# Editing a nanobody against a BrnT family toxin

The target is a BrnT family toxin, the toxic component of a bacterial toxin–antitoxin pair.

Target sequence: MFEWDEEKNRSNIRKHGVGFQTAIRIFEGAVLSWVDERAAYGETRYHSIGQIEGIVFLAVIHTDRAGRTRIISARPANRRERKRYDEEIRKRTEP

Starting nanobody: EVQLVESGGGLVQAGGSLRLSCVASGIGANTNAMAWYRQPPGNERDWVATILPSLTDYADSVKGRFTVSRDNAKNTLYLQMNSLEPEDTATYYCWDILNEIWGQGTLVTVSS

Numbering runs sequentially along each chain, without an antibody scheme. The target site comprises helix residues I13, R14, K15, H16, T22 and R25, strand residues I52, I55, V56 and P76, and loop residues G17, V18 and E53. The nanobody meets it with all three CDR loops and framework residues Y37 and W47.

All structures and binding effects here are predicted rather than measured. Each mutant is made from, and compared with, the incumbent: the best design so far.

## S54T+E100V

Q: What is S54T+E100V likely to do to binding?

A: The prediction is that it diminishes binding. In CDR2, T54 keeps serine's hydrogen bond to target E53 and adds packing there. In CDR3, V100 gives up glutamate's contact with target P76, and binder W95 loses its hydrogen bond to the target's H16 backbone. The CDR3 losses may outweigh the added packing. The starting design remains the incumbent.

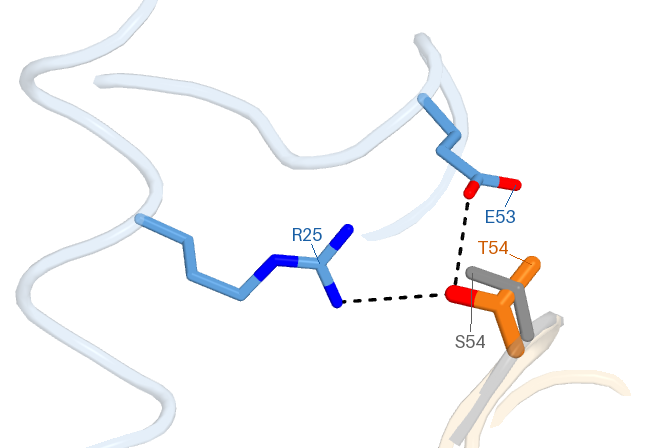
S54T is shown near target R25 and E53, with the old side chain gray, the new one orange and target residues blue. Here and below, any dashes link polar atoms that lie close in one sampled model; a bond that most other predictions lack is treated as absent in the text.

## I97W+L98F

Q: What does I97W+L98F do to binding?

A: It greatly weakens predicted binding and is discarded. Binder I97 and L98 rest against target V18 and V56, respectively. Their aromatic replacements may be too bulky, but the mutant cannot be placed reliably, so its contacts are unknown.

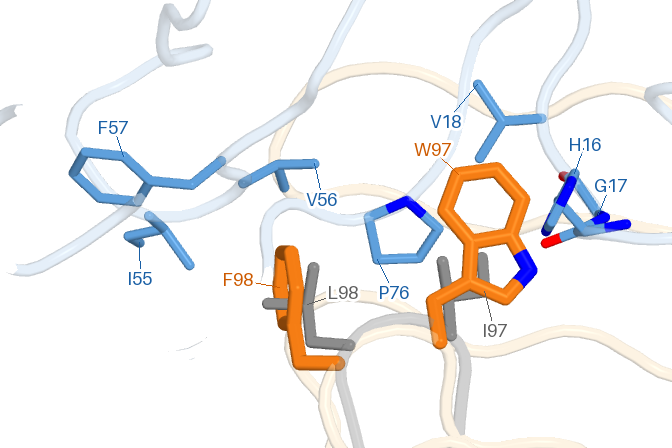
I97W+L98F is overlaid on the incumbent's pose near target V18, V56 and P76.

## P53L+L98K

Q: Hypothetically, would P53L+L98K make this binder worse or better?

A: Worse, as modelled, so neither edit stays. In CDR2, L53 keeps proline's contacts with target I55 and V56 and also reaches E53. Binder K98, however, trades hydrophobic contact with target V56 for a place near target R82. Repulsion between those positive charges is a plausible cause.

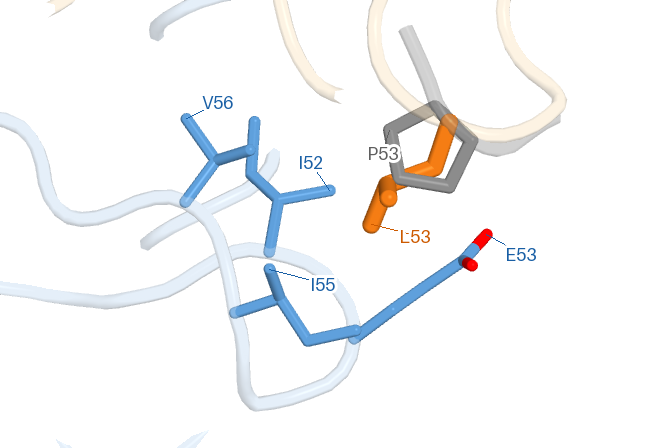
P53L is shown with target I52, E53, I55 and V56.

## S54D+I97H

Q: Does S54D+I97H gain or lose affinity compared with the incumbent?

A: It loses a great deal of predicted affinity and is dropped. No dependable pose emerges. Aspartate could repel target E53, serine's hydrogen-bond partner, while histidine is a more polar neighbor than isoleucine for target V18. Either could be responsible.

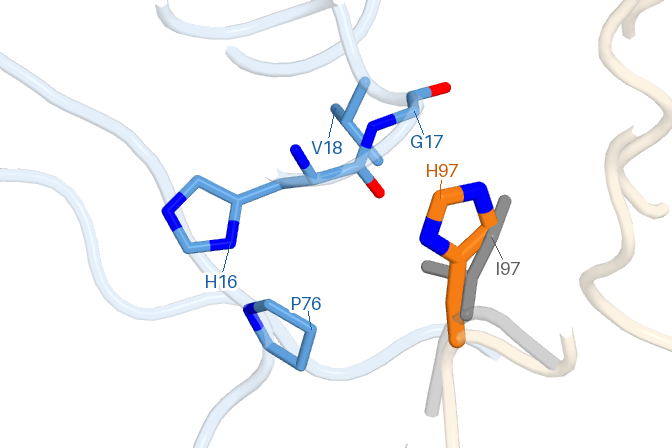
I97H is overlaid on the incumbent's pose near target H16, G17, V18 and P76.

## T31L+E100K

Q: Will T31L+E100K gain or lose affinity for the target?

A: It is expected to lose affinity, so the incumbent stands. CDR1 position 31 makes no lasting contact before or after. Like valine, lysine at binder position 100 loses target P76, and binder W95 again loses its backbone hydrogen bond. The repetition casts suspicion on replacing E100.

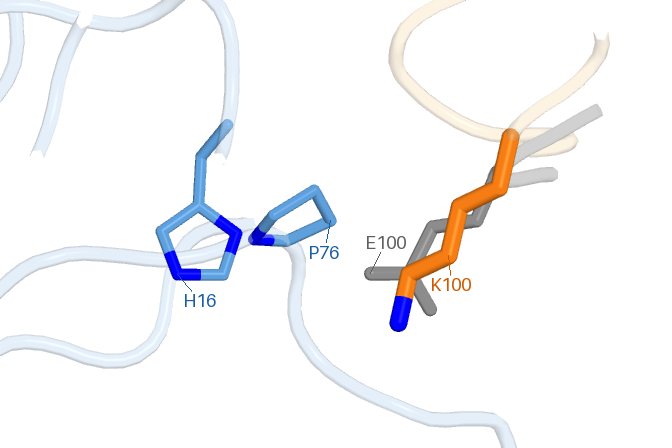
E100K is shown with target H16 and P76.

## S54A+L98F

Q: How does S54A+L98F look for binding?

A: Very poor: computed binding deteriorates sharply, and the pair is rejected. Alanine lacks the hydroxyl that serine offers target E53, and phenylalanine may fit less well than leucine beside target V56. The mutant's placement is too uncertain to check either idea.

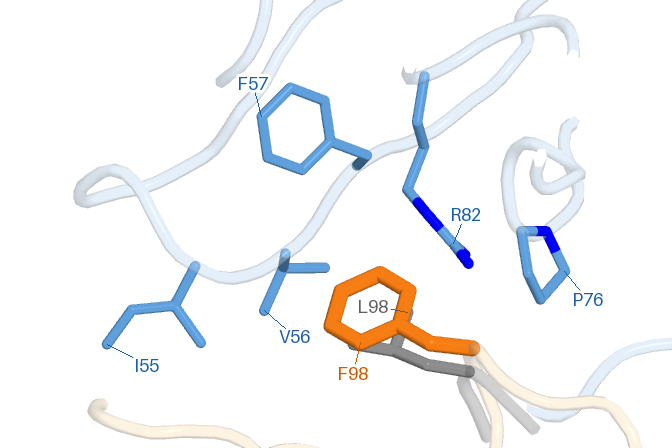
L98F is shown with target I55, V56, F57, P76 and R82.

## T50N+L55F

Q: What is the likely effect of T50N+L55F on binding?

A: A large predicted decline, so both CDR2 edits are dropped. In the incumbent, T50 hydrogen-bonds to the target's G17 backbone, while binder L55 grazes target T22 and R25. Asparagine's different reach or phenylalanine's bulk might disturb this fit, though there is no trustworthy pose to show it.

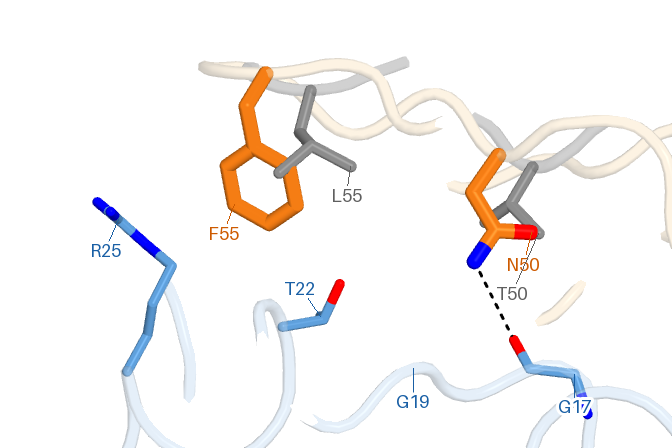
T50N+L55F is shown with target G17, G19, T22 and R25.

## N99S+E100G

Q: What does N99S+E100G do to binding?

A: It weakens modelled binding severely and is not kept. Binder position 99 has no stable contact either way, and G100 loses target P76. Binder W95 swaps its hydrogen bond to target H16 for packing, while binder I97 gains contact with target P76. Removing E100 may again unsettle CDR3, but the contacts do not explain so large a drop.

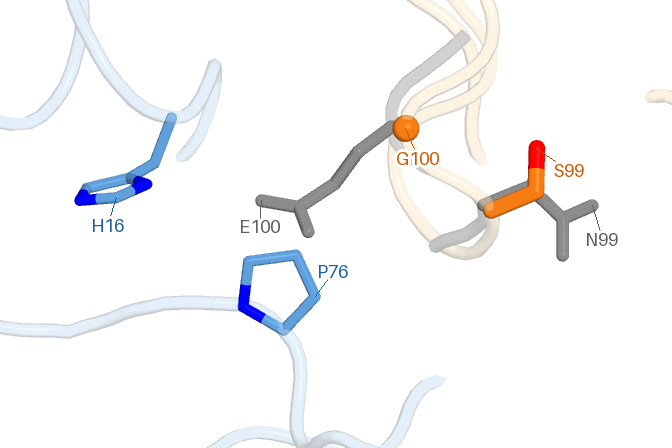
N99S+E100G is shown with target H16 and P76.

## S54K+L98F

Q: Would S54K+L98F make the nanobody worse or better at binding?

A: Far worse, by prediction, leaving the starting design in place. Lysine could in principle pair with serine's partner, target E53, but no reliable complex emerges. L98F, which replaces the leucine against target V56, has now fared badly with three different companions. That implicates it without isolating it.

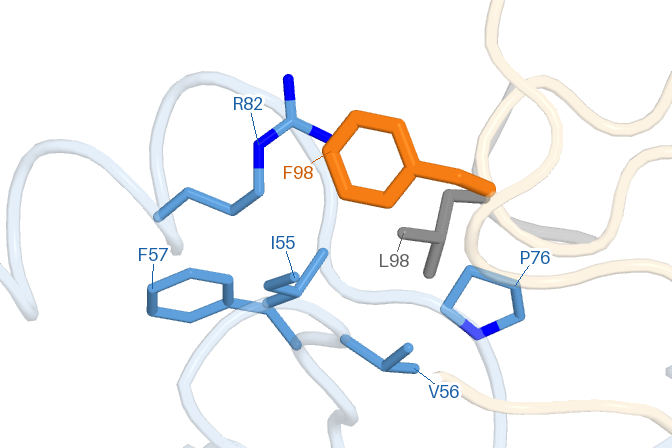
L98F is shown near target V56, F57, P76 and R82.

## P53V+S54N

Q: Compared with the incumbent, does P53V+S54N gain or lose affinity?

A: It gains predicted affinity and becomes the incumbent. Binder V53 keeps proline's contacts with target I55 and V56 and adds E53. Binder N54 retains a hydrogen bond to target E53 and adds one involving the backbone. Nearby, binder A33 meets target V56, and binder L52 meets target T22 and I52.

This closer fit apparently outweighs two losses: binder Y37's packing against target R14, and binder W95's hydrogen bond to target H16. Losing that bond therefore need not spoil a design.

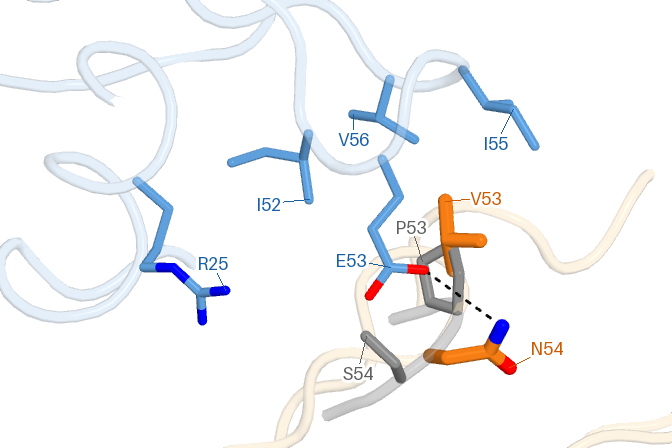
P53V+S54N is shown with target R25, I52, E53, I55 and V56.

## N32G+W95F

Q: Does N32G+W95F gain or lose affinity for the target?

A: It loses computed affinity and is set aside. Binder N32 lies against target I55, whereas glycine only brushes target V56. Binder W95 lightly touches target K15 and H16, and phenylalanine skims just H16. Binder Y37 regains its packing on target R14, but binder N54 loses a hydrogen bond to target E53. The smaller side chains may leave the interface underfilled.

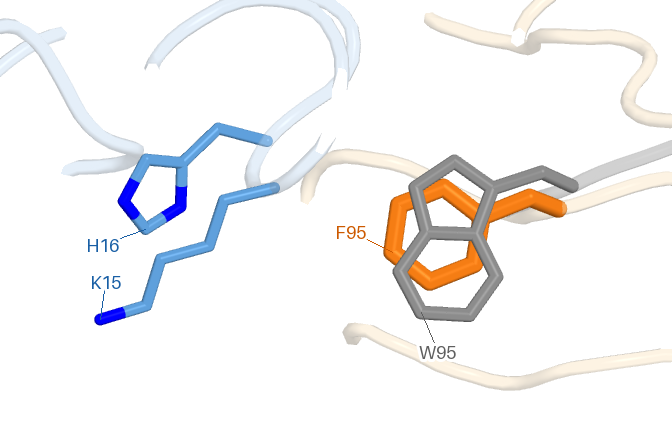
W95F is shown with target K15 and H16.

## A33G+L52Q

Q: How does A33G+L52Q look for binding?

A: Very poor, with predicted binding falling steeply, so the incumbent holds. Glycine removes the methyl group against target V56, and glutamine brings a polar amide where leucine meets target T22 and I52. Lost hydrophobic packing is a reasonable inference, although the mutant's pose is unresolved.

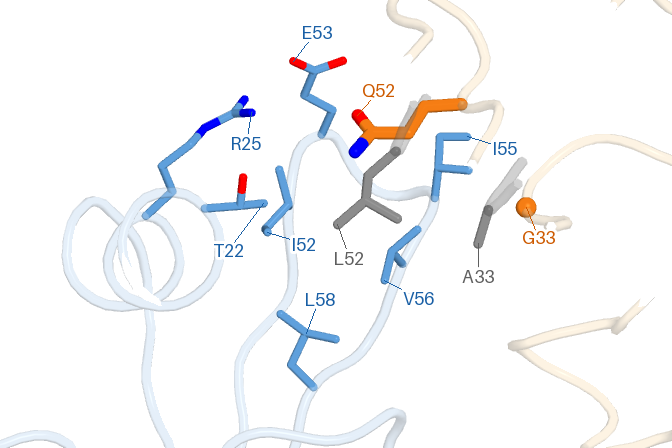
A33G+L52Q is shown with target residues including T22, I52 and V56.

## N54D+I97T

Q: What is N54D+I97T likely to do to binding?

A: It is expected to diminish binding greatly and is discarded. Binder D54 loses both hydrogen bonds to target E53, consistent with repulsion between acids. The incumbent's I97 now sits against target G17 and P76, but the smaller, polar threonine only grazes target H16 and P76. Binder L52 and L98 also lose their respective contacts with target I52 and P76.

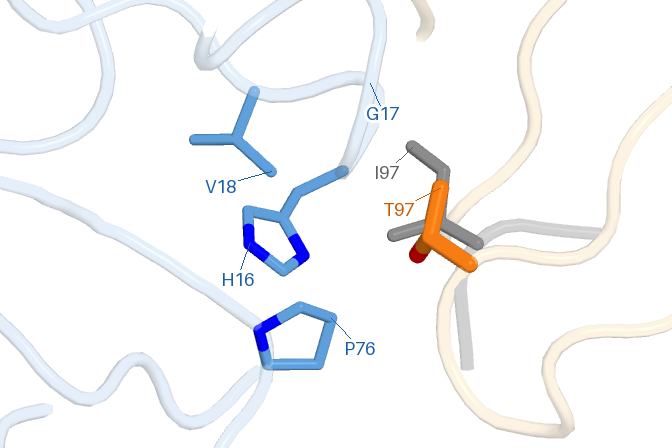
I97T is shown with target H16, G17, V18 and P76.

## N32K+I97Q

Q: What does N32K+I97Q do to binding?

A: It sharply weakens predicted binding, and neither edit is retained. Lysine introduces charge where asparagine meets the target's hydrophobic I55, and glutamine introduces polarity where isoleucine meets target G17 and P76. Both may be mismatched, but without a credible pose this remains conjecture.

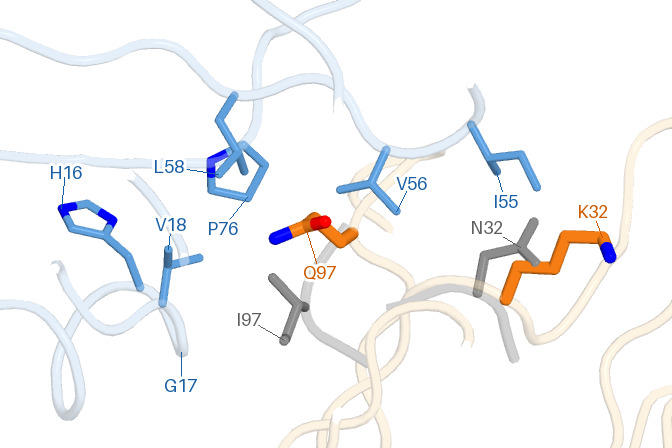
N32K+I97Q is shown with target residues including G17, I55 and P76.

## L52I+I97L

Q: Hypothetically, would L52I+I97L make binding worse or better?

A: Better, as modelled, and this mutant becomes the incumbent. Binder position 52 keeps its contact with the target's I52 and exchanges target T22 for the more hydrophobic V56. Binder L97 keeps target G17 but gives up P76, and binder N54 loses hydrogen bonding to target E53. Both edits change branching while preserving size and hydrophobicity, so shape may account for a gain that the contacts alone do not explain.

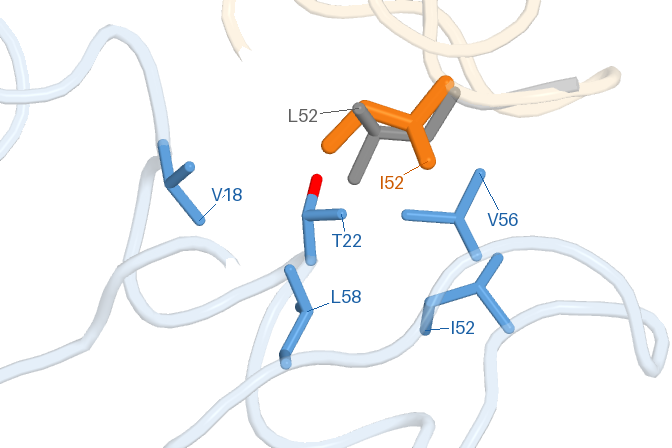
Binder L52I is shown with target V18, T22, I52, V56 and L58.

## N32W+N54S

Q: Does N32W+N54S gain or lose affinity relative to the incumbent?

A: It gains predicted affinity, and both edits are kept. Binder W32 maintains the contact with target I55 while offering a broader nonpolar face. The incumbent's N54 no longer holds the target steadily, whereas serine restores both hydrogen bonds to target E53. Binder V53 also reaches target I52. Either edit, or both, could supply the improvement.

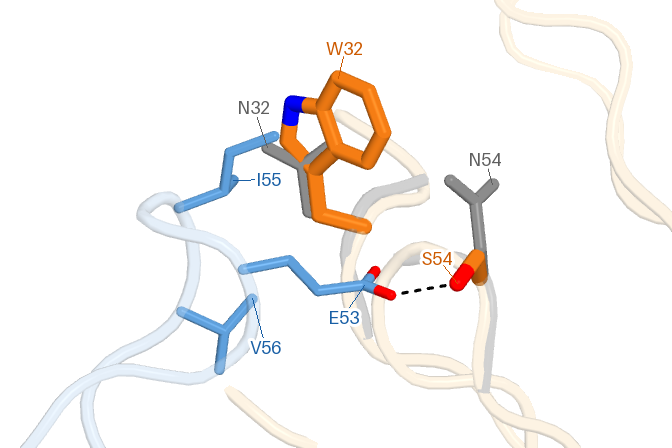
N32W+N54S is shown with target E53, I55 and V56.

## The resulting design

The best design carries N32W+L52I+P53V+I97L, with position 54 back at serine. It is predicted to bind far better than the start, and its interface is modelled with confidence.

Final sequence: EVQLVESGGGLVQAGGSLRLSCVASGIGANTWAMAWYRQPPGNERDWVATIIVSLTDYADSVKGRFTVSRDNAKNTLYLQMNSLEPEDTATYYCWDLLNEIWGQGTLVTVSS

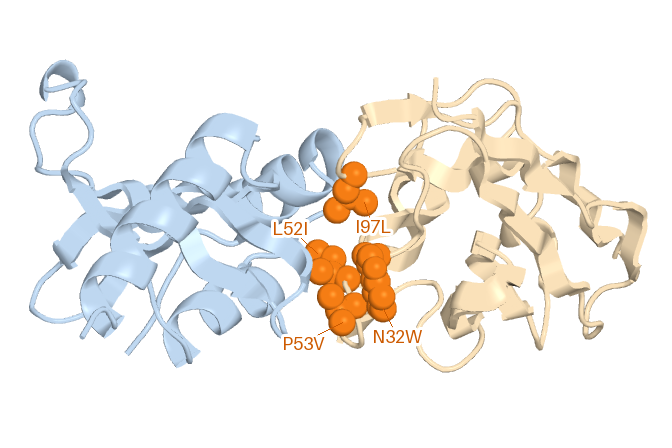
The whole final complex is shown with the target pale blue, the binder pale orange and side chains that differ from the start as orange spheres.

## What this target wants from a binder

Because every mutant pairs two edits, preferences at single positions are inferences. The predictions favor nonpolar cover over target I52, I55 and V56, supplied by the binder's aromatic W32, small A33 and branched I52 and V53. Binder L55 adjoins this patch, against target R25 and I52. Facing target E53, binder position 54 does best with a small, neutral hydrogen-bonding residue, serine or asparagine.

Along the target's I13–G17 stretch, the favored design keeps binder Y37 and T50 for hydrogen bonds to the target backbone, with binder W47 and W95 against target I13 and H16. In CDR3, the predictions favor aliphatic side chains: leucine or isoleucine at 97 beside target G17, and leucine at 98 beside target P76. They also favor keeping binder E100, although it is not among the final contacts.

In the binder, the predictions argue against aspartate at 54, aromatic or polar residues at 97, and phenylalanine or lysine at 98. With less evidence, they also discourage glycine at 32 or 33, lysine at 32 and glutamine at 52, beside the target's hydrophobic patch.